# Mutating a minibinder against a monooxygenase domain

Our target was a copper type II ascorbate-dependent monooxygenase C-terminal domain-containing protein from the PVC group.

Its sequence, possibly a single domain, was: MGLVFAKDKPQYEVRTVGVAHMGISIPPHTAAHVETKTQRVPFDIPIMGFMPHMHIRGAAFKYEAIDESGKSEILLDIPRYDFNWQLNYSYKTPKLVPRGSTIKVTAVYNNSEGNAANPDPGKRVKWGPQTIDEMMIGYVEYFVPLTEPKVEAK

The starting 70-residue minibinder was: RLREVVVRVRMESGSVHDRRLLVPDEDDEEFFFRERVRYRDRRGRERLADLLIRVRRVNGRLVVDVFQLN

Predicted complex (target, then binder):
């Protein structure tokens, strides 16, 4: 049915969800510590963009979609993450990741003397709210159809 | 399938804010949501809280944890 009942286009809202790893533990004196986290995709998700989040030791971040056959596709690869220059990464056309896929995020941390921003390379670092702690959050923006027209807003 | 869940967040100031989350209807899963809340702190200054909200099921019940990132 091509025509559509399109009475209220567009009828979508943007939401932000995350793939977060609160159990990270970054050893001292380690230049390239890797952490990974997966999240099963419970519904077809039309991804608008990404916002990776780490703190001052964050060196790299990657998102992958793994389909049910195990085939992997890189959705976003940031080989040089900079905490002071955090960016939103958006698609021009939404990327559909189907239900049953797995989103995998990979973070690399530099907790070594070679990281000029590192206040204490001799300390094991875990999840925490301070910039001297760390985080691992792969935020994903996507859109869903609205179920409530009107009030738009404000 | 998505289920609407209203999460009530109490800020340090005592102010209360509701957020509507679209939570997948999946057992034994956890899901993370990003929400922002404008509030006045105890000194009357305007703040923007960046919240990570974790929704998970524990023994068949939804458990909601709210973490302020800033």
């Amino acid at each position: 049915m091509g025509l559509v009942f399109a009475k209220d286009k567009p009828q979508y809202e943007v939401r932000t969800v995350g793939v977060a790893h609160m159990g990270i533990s970054i050893p001292p004196h380690t230049a390239a510590h890797v952490e990974t986290k997966t999240q099963r995709v419970p519904f077809d998700i039309p991804i608008m963009g990404f916002m990776p989040h780490m703190h001052i030791r964050g060196a790299a971040f990657k998102y992958e979609a793994i389909d049910e056959s195990g085939k992997s596709e890189i959705l976003l690869d940031i080989p040089r993450y900079d905490f002071n220059w955090q960016l939103n990464y958006s698609y021009k056309t939404p990327k559909l990741v189907p239900r049953g896929s797995t989103i995998k995020v990979t973070a690399v941390y530099n907790n070594s003397e070679g990281n000029a921003a590192n206040p204490d390379p001799g300390k094991r670092v875990k999840w925490g709210p301070q910039t001297i702690d760390e985080m691992m959050i792969g935020y994903v923006e996507y859109f869903v159809p609205l179920t409530e027209p009107k009030v738009e807003a404000k | 399938r998505l289920r609407e869940v209203v999460v009530r967040v109490r800020m340090e100031s005592g102010s209360v804010h509701d957020r509507r989350l679209l939570v997948p209807d999946e057992d034994d899963e956890e899901f993370f949501f990003r929400e922002r809340v404008r509030y006045r702190d105890r000194r009357g200054r305007e703040r923007l809280a960046d919240l990570l909200i974790r929704v998970r099921r524990v023994n068949g019940r939804l458990v909601v944890d709210v973490f302020q990132l800033n």

The site lay across several target strands, including the stretch from Arg15 to Ala20, and loops carrying Met22, Pro42, Phe43, Trp127 and Met135. Every structure and outcome here was computed, and none was tested at the bench. A script made each mutant from the best design so far, which I'll call the template.

## The central strands and the acidic loop

Let's begin with L22E and L52K. Binder Leu22, on strand 2, rested against target Arg15 and Val144, while Leu52, on strand 4, met target Trp127 and Tyr139. The predicted interface was far less stable, with no reliable placement of the binder. Putting charges into hydrophobic contacts plausibly cost too much, though either mutation could have been responsible.

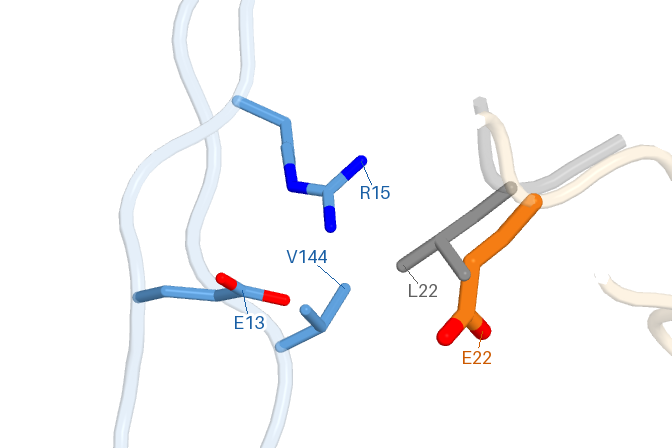
L22E is overlaid on the earlier pose, with the old side chain gray, the new one orange, and target Glu13, Arg15 and Val144 blue. In every panel, a dashed line is a polar contact in that particular model; the description keeps to bonds found in a majority of the models.

The next mutant combined L22V, shortening that same leucine, with E30N, at a loop glutamate that formed a salt bridge with target Lys37. Predicted binding deteriorated sharply, and no convincing pose emerged. Valine may have been too short to reach Arg15 and Val144, but the binder had also lost a charge.

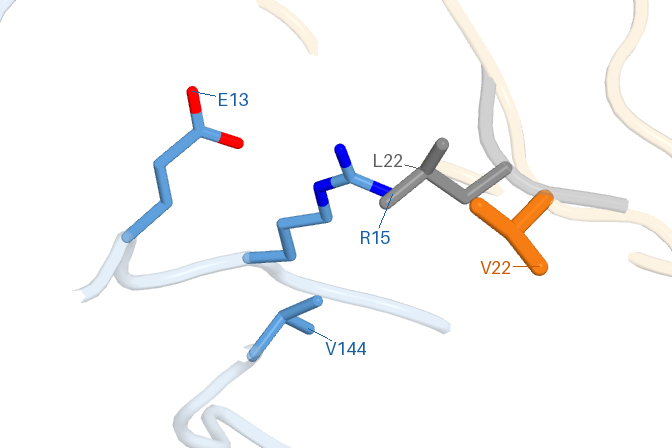
L22V is shown with target Glu13, Arg15 and Val144.

L22A trimmed the leucine further and came with R34K. Binder Arg34, on strand 3, shared a backbone hydrogen bond with target Thr16 and lay against Thr16, Met51 and Tyr139. When the pair was modeled, the complex was greatly destabilized, leaving its geometry uncertain. Lysine preserved the charge, so lost side-chain shape and reach, at either position, seemed the likelier cause.

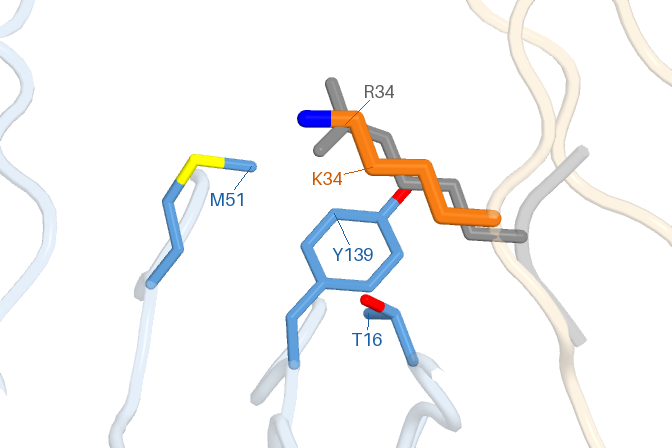
R34K is shown with target Thr16, Met51 and Tyr139.

E26D and E29D shortened two acids in the binder's loop, where Glu26 leaned on target Pro42 and Glu29 grazed Gln39. Carrying both, the binder was predicted to bind about as well as the template, which was retained. Neither aspartate kept a steady contact, suggesting that those peripheral touches had contributed little.

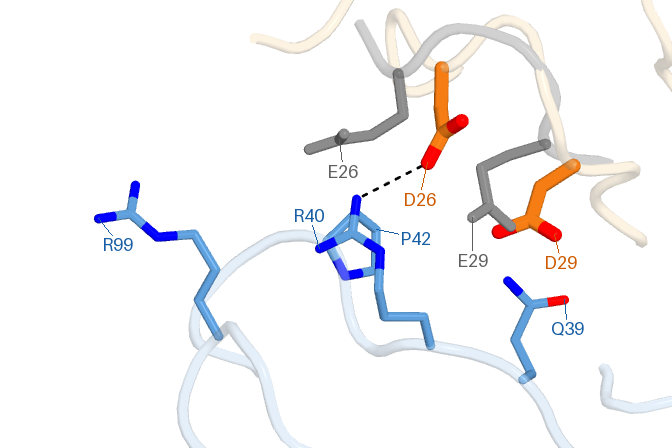
E26D and E29D are shown with target Gln39, Arg40 and Pro42.

Back on strand 3 came F32L and R34Q. Binder Phe32 paired its backbone with target Gly18 and covered Gly18, Ala20 and Met22, while Arg34 paired with Thr16. This mutant's computed affinity came out far behind the template's, with no dependable pose. Both replacements could still offer backbone hydrogen bonds, so the pairing probably needed side-chain support too.

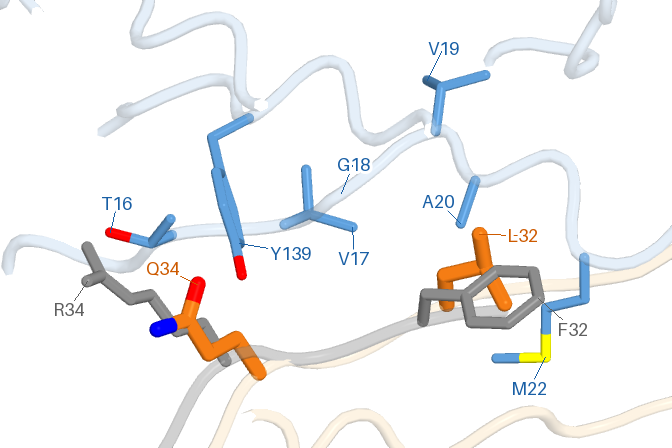
F32L and R34Q are shown with target Thr16, Gly18, Ala20, Met22 and Tyr139.

E30S and L52R changed the binder's partner for target Lys37 and its leucine against Trp127 and Tyr139. The modeled interface was much less stable, and the binder found no clear seat. As with lysine earlier, a charge at position 52 may have suited that aromatic patch poorly, although neither was tried alone.

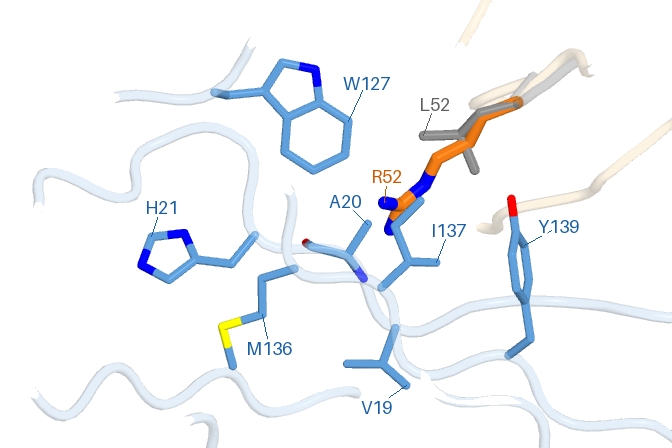
L52R is overlaid on the earlier pose with target Trp127, Ile137 and Tyr139.

## The chain ends and the periphery

Still on the starting design, we come to L2Y and L69I. Binder Leu2 touched target Phe43, and Leu69, near the other terminus, touched Met135. Predicted binding improved, and this mutant became the template. Tyr2 stayed against Phe43, while Ile69 reached target His53 and Ile137 as well as Met135. The branched isoleucine may have fitted better, or the aromatic pairing may have helped; the two effects were not separated here.

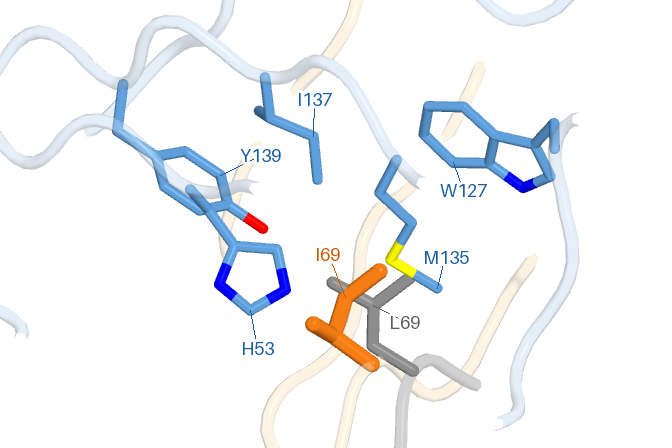
L69I is shown with target His53, Met135 and Ile137.

D27E, in the acidic loop, and V64T, on strand 5, altered binder residues with no lasting target contact. When they were modeled, the complex was stabilized, and both were carried forward. Neither new residue engaged the target steadily. Binder Glu30 even lost its bridge to Lys37, and binder Arg54 its contact with Met22, so the contacts did not explain the gain.

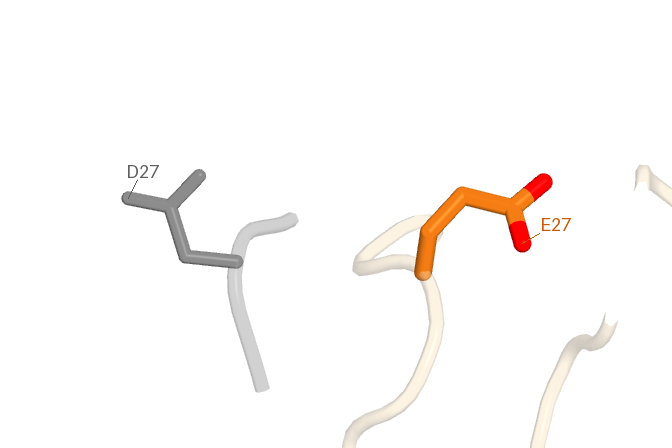
D27E is shown with the old binder overlaid on the new pose.

## Around the target's Arg15 strand

F33E and R34Q changed neighbors on binder strand 3: Phe33 covered target Val17, and Arg34 bonded to the Thr16 backbone and touched Tyr139. Carrying these, the binder was expected to be far weaker than the template, and it could not be placed reliably. A carboxylate was probably a poor partner for valine, though R34Q had also appeared in an earlier large loss.

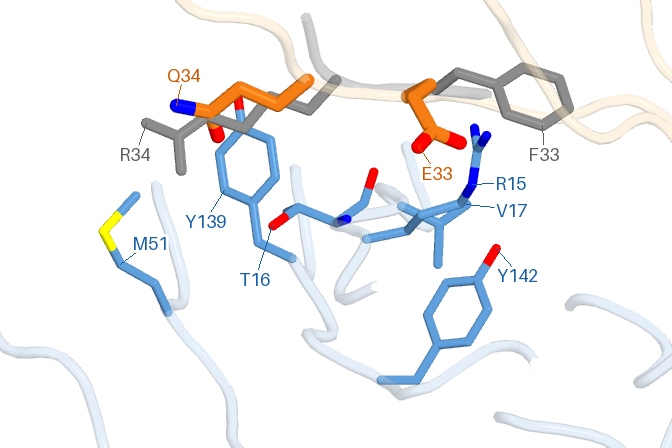
F33E and R34Q are shown with target Thr16, Val17 and Tyr139.

Next came R1L and R20Y. Binder Arg1 only brushed target Pro42. Arg20, on strand 2, formed a salt bridge with target Glu13 and a backbone hydrogen bond to Arg15, despite their like charges. The predicted affinity came out far behind. Leu1 held no steady contact and Tyr20 merely grazed Arg15, although the Glu30 bridge returned. The bulky ring may have disturbed the fit beside Arg15.

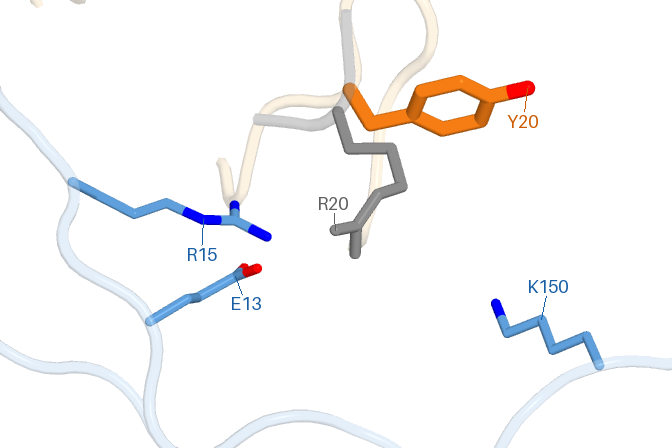
R20Y is shown with target Glu13, Arg15 and Lys150.

## The target's loops and aromatic patch

E26P and Q68I replaced light contacts, from binder Glu26 to target Pro42 and from Gln68, on strand 5, to target Pro129. The computed interface was less stable. Pro26 had no steady partner, and Ile68 just reached Met135. The Glu30 bridge reappeared and binder Asn70 gained backbone hydrogen bonds to target His53 and His55, so the contacts hardly explained the decline. Perhaps proline constrained the loop awkwardly.

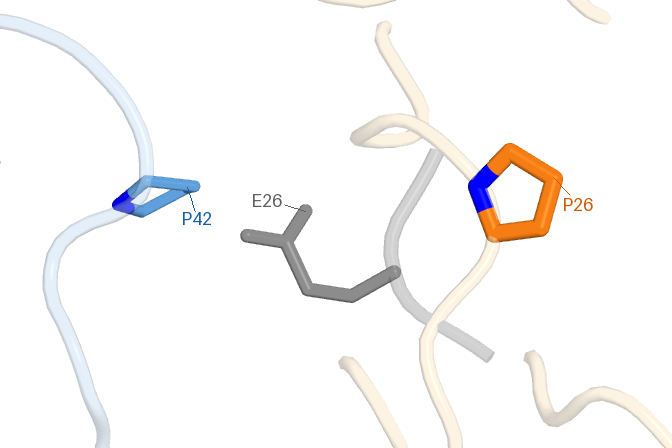
E26P is shown with target Pro42.

Y2W enlarged the binder's ring against target Phe43, while R20L replaced the arginine beside Glu13 and Arg15. Predicted binding remained comparable, and the template stayed. Trp2 still met Phe43, Leu20 kept the backbone bond without the salt bridge, and binder Glu30 and Arg54 regained their earlier contacts. A positive charge at position 20 therefore looked dispensable, unless these other changes compensated.

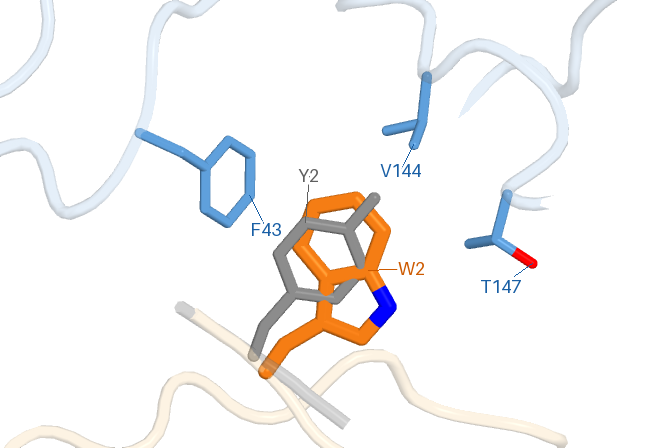
Y2W is shown with target Phe43, Val144 and Thr147.

D50E and L52I both fell on binder strand 4, where Asp50 skimmed target Tyr139 and Leu52 now lay against Trp127 and Ile137. When they were modeled, the complex was severely destabilized, with no trustworthy pose. Isoleucine kept the hydrophobic character, so position 52 may have required leucine's particular shape, though the longer acid could also have interfered.

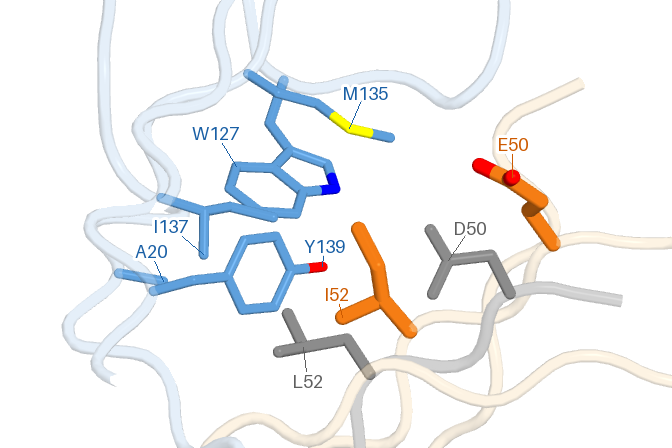
D50E and L52I are shown with target Trp127, Ile137 and Tyr139.

## Along binder strands 2 and 3

V16E, on strand 2, and R36F, on strand 3, changed binder residues that made no persistent target contact. Carrying them, the binder was predicted to be stronger, and it became the template. Neither Glu16 nor Phe36 acquired a steady partner, leaving the contacts uninformative. An indirect effect on the binder's sheet or overall charge was possible.

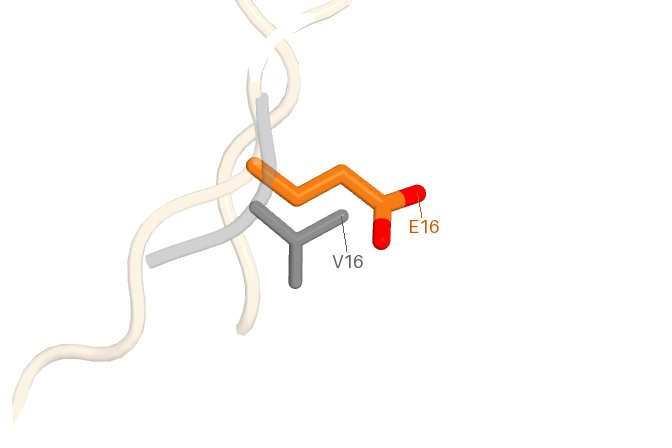
V16E is shown with no target residue near enough to draw.

R20Y and R34I altered the binder arginines with backbone bonds to target Arg15 and Thr16, respectively; Arg34 also touched Tyr139. The modeled affinity came out far behind the new template's. Both bonds survived, and Ile34 added a contact with target Val17, but the pose shifted and binder Glu29 lost a salt bridge to target Arg40. Either side chain may have pushed the binder into a poorer overall fit.

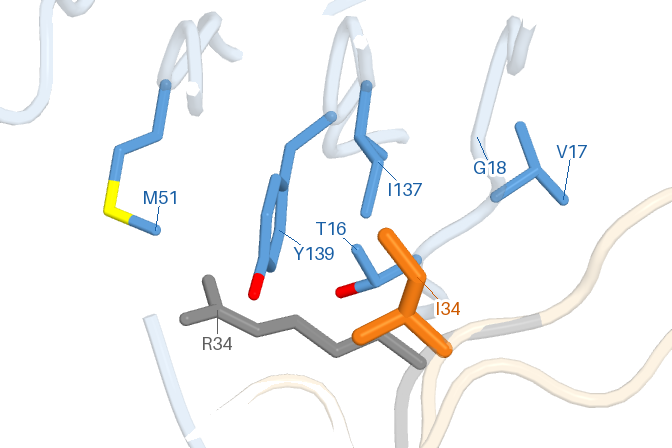
R34I is shown with target Thr16, Val17 and Tyr139.

Y2L restored leucine opposite target Phe43, and R20D reversed the charge of the binder residue bonded to Arg15. The predicted interface was less stable. Both local contacts persisted, but binder Glu29 lost Arg40 and binder Phe31 lost Pro42. Aspartate formed no salt bridge with Arg15, and either mutation may have loosened the neighboring contacts.

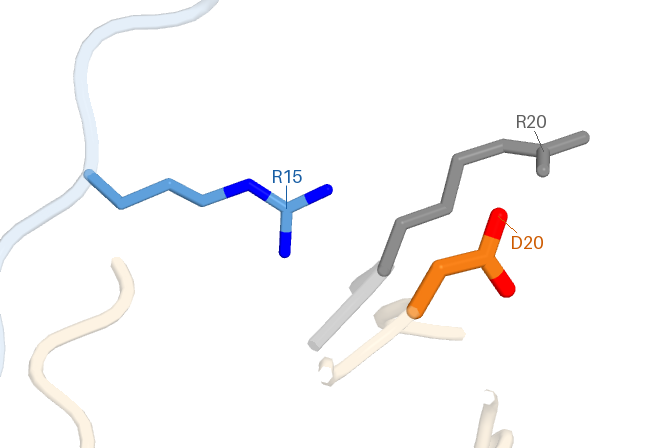
R20D is shown with target Arg15.

## The whole interface

The best design carried L2Y, V16E, D27E, R36F, V64T and L69I. It was predicted to bind far better than the start, with a confidently modeled interface.

Its sequence was: RYREVVVRVRMESGSEHDRRLLVPDEEDEEFFFREFVRYRDRRGRERLADLLIRVRRVNGRLVTDVFQIN

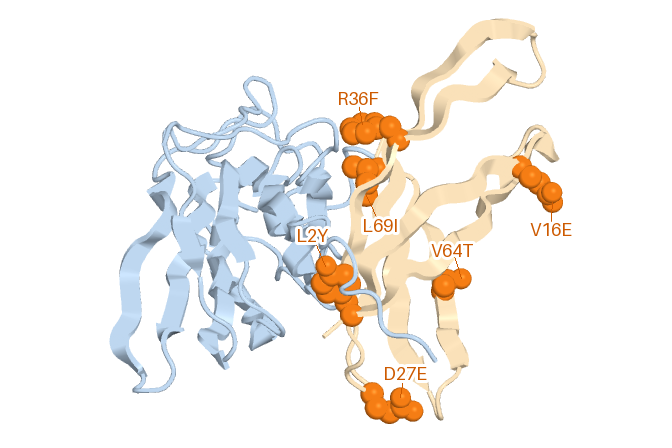
The final complex is shown with the target pale blue, the binder pale orange, and side chains differing from the start as orange spheres.

So what did this target want? The predictions favored a binder strand paired with target Gly18 and Thr16 through Phe32 and Arg34, with hydrophobic Phe33 over Val17. They favored Leu22 against target Arg15 and Val144, and Leu52 against Trp127. At the edges, they favored an aromatic residue at position 2 against Phe43, together with Ile69 against His53, Met135 and Ile137. Binder Glu29 bridged to target Arg40, while binder Pro24, Phe31 and Phe67 supplied packing that was never varied.

Because mutations came in pairs, individual preferences remained inferences. Still, the predictions argued against charges at binder positions 22, 33 and 52, against even conservative replacements of the two leucines or Arg34, and against tyrosine or aspartate at position 20, where leucine appeared tolerable. They favored preserving that center while exploring the edges and positions away from the target.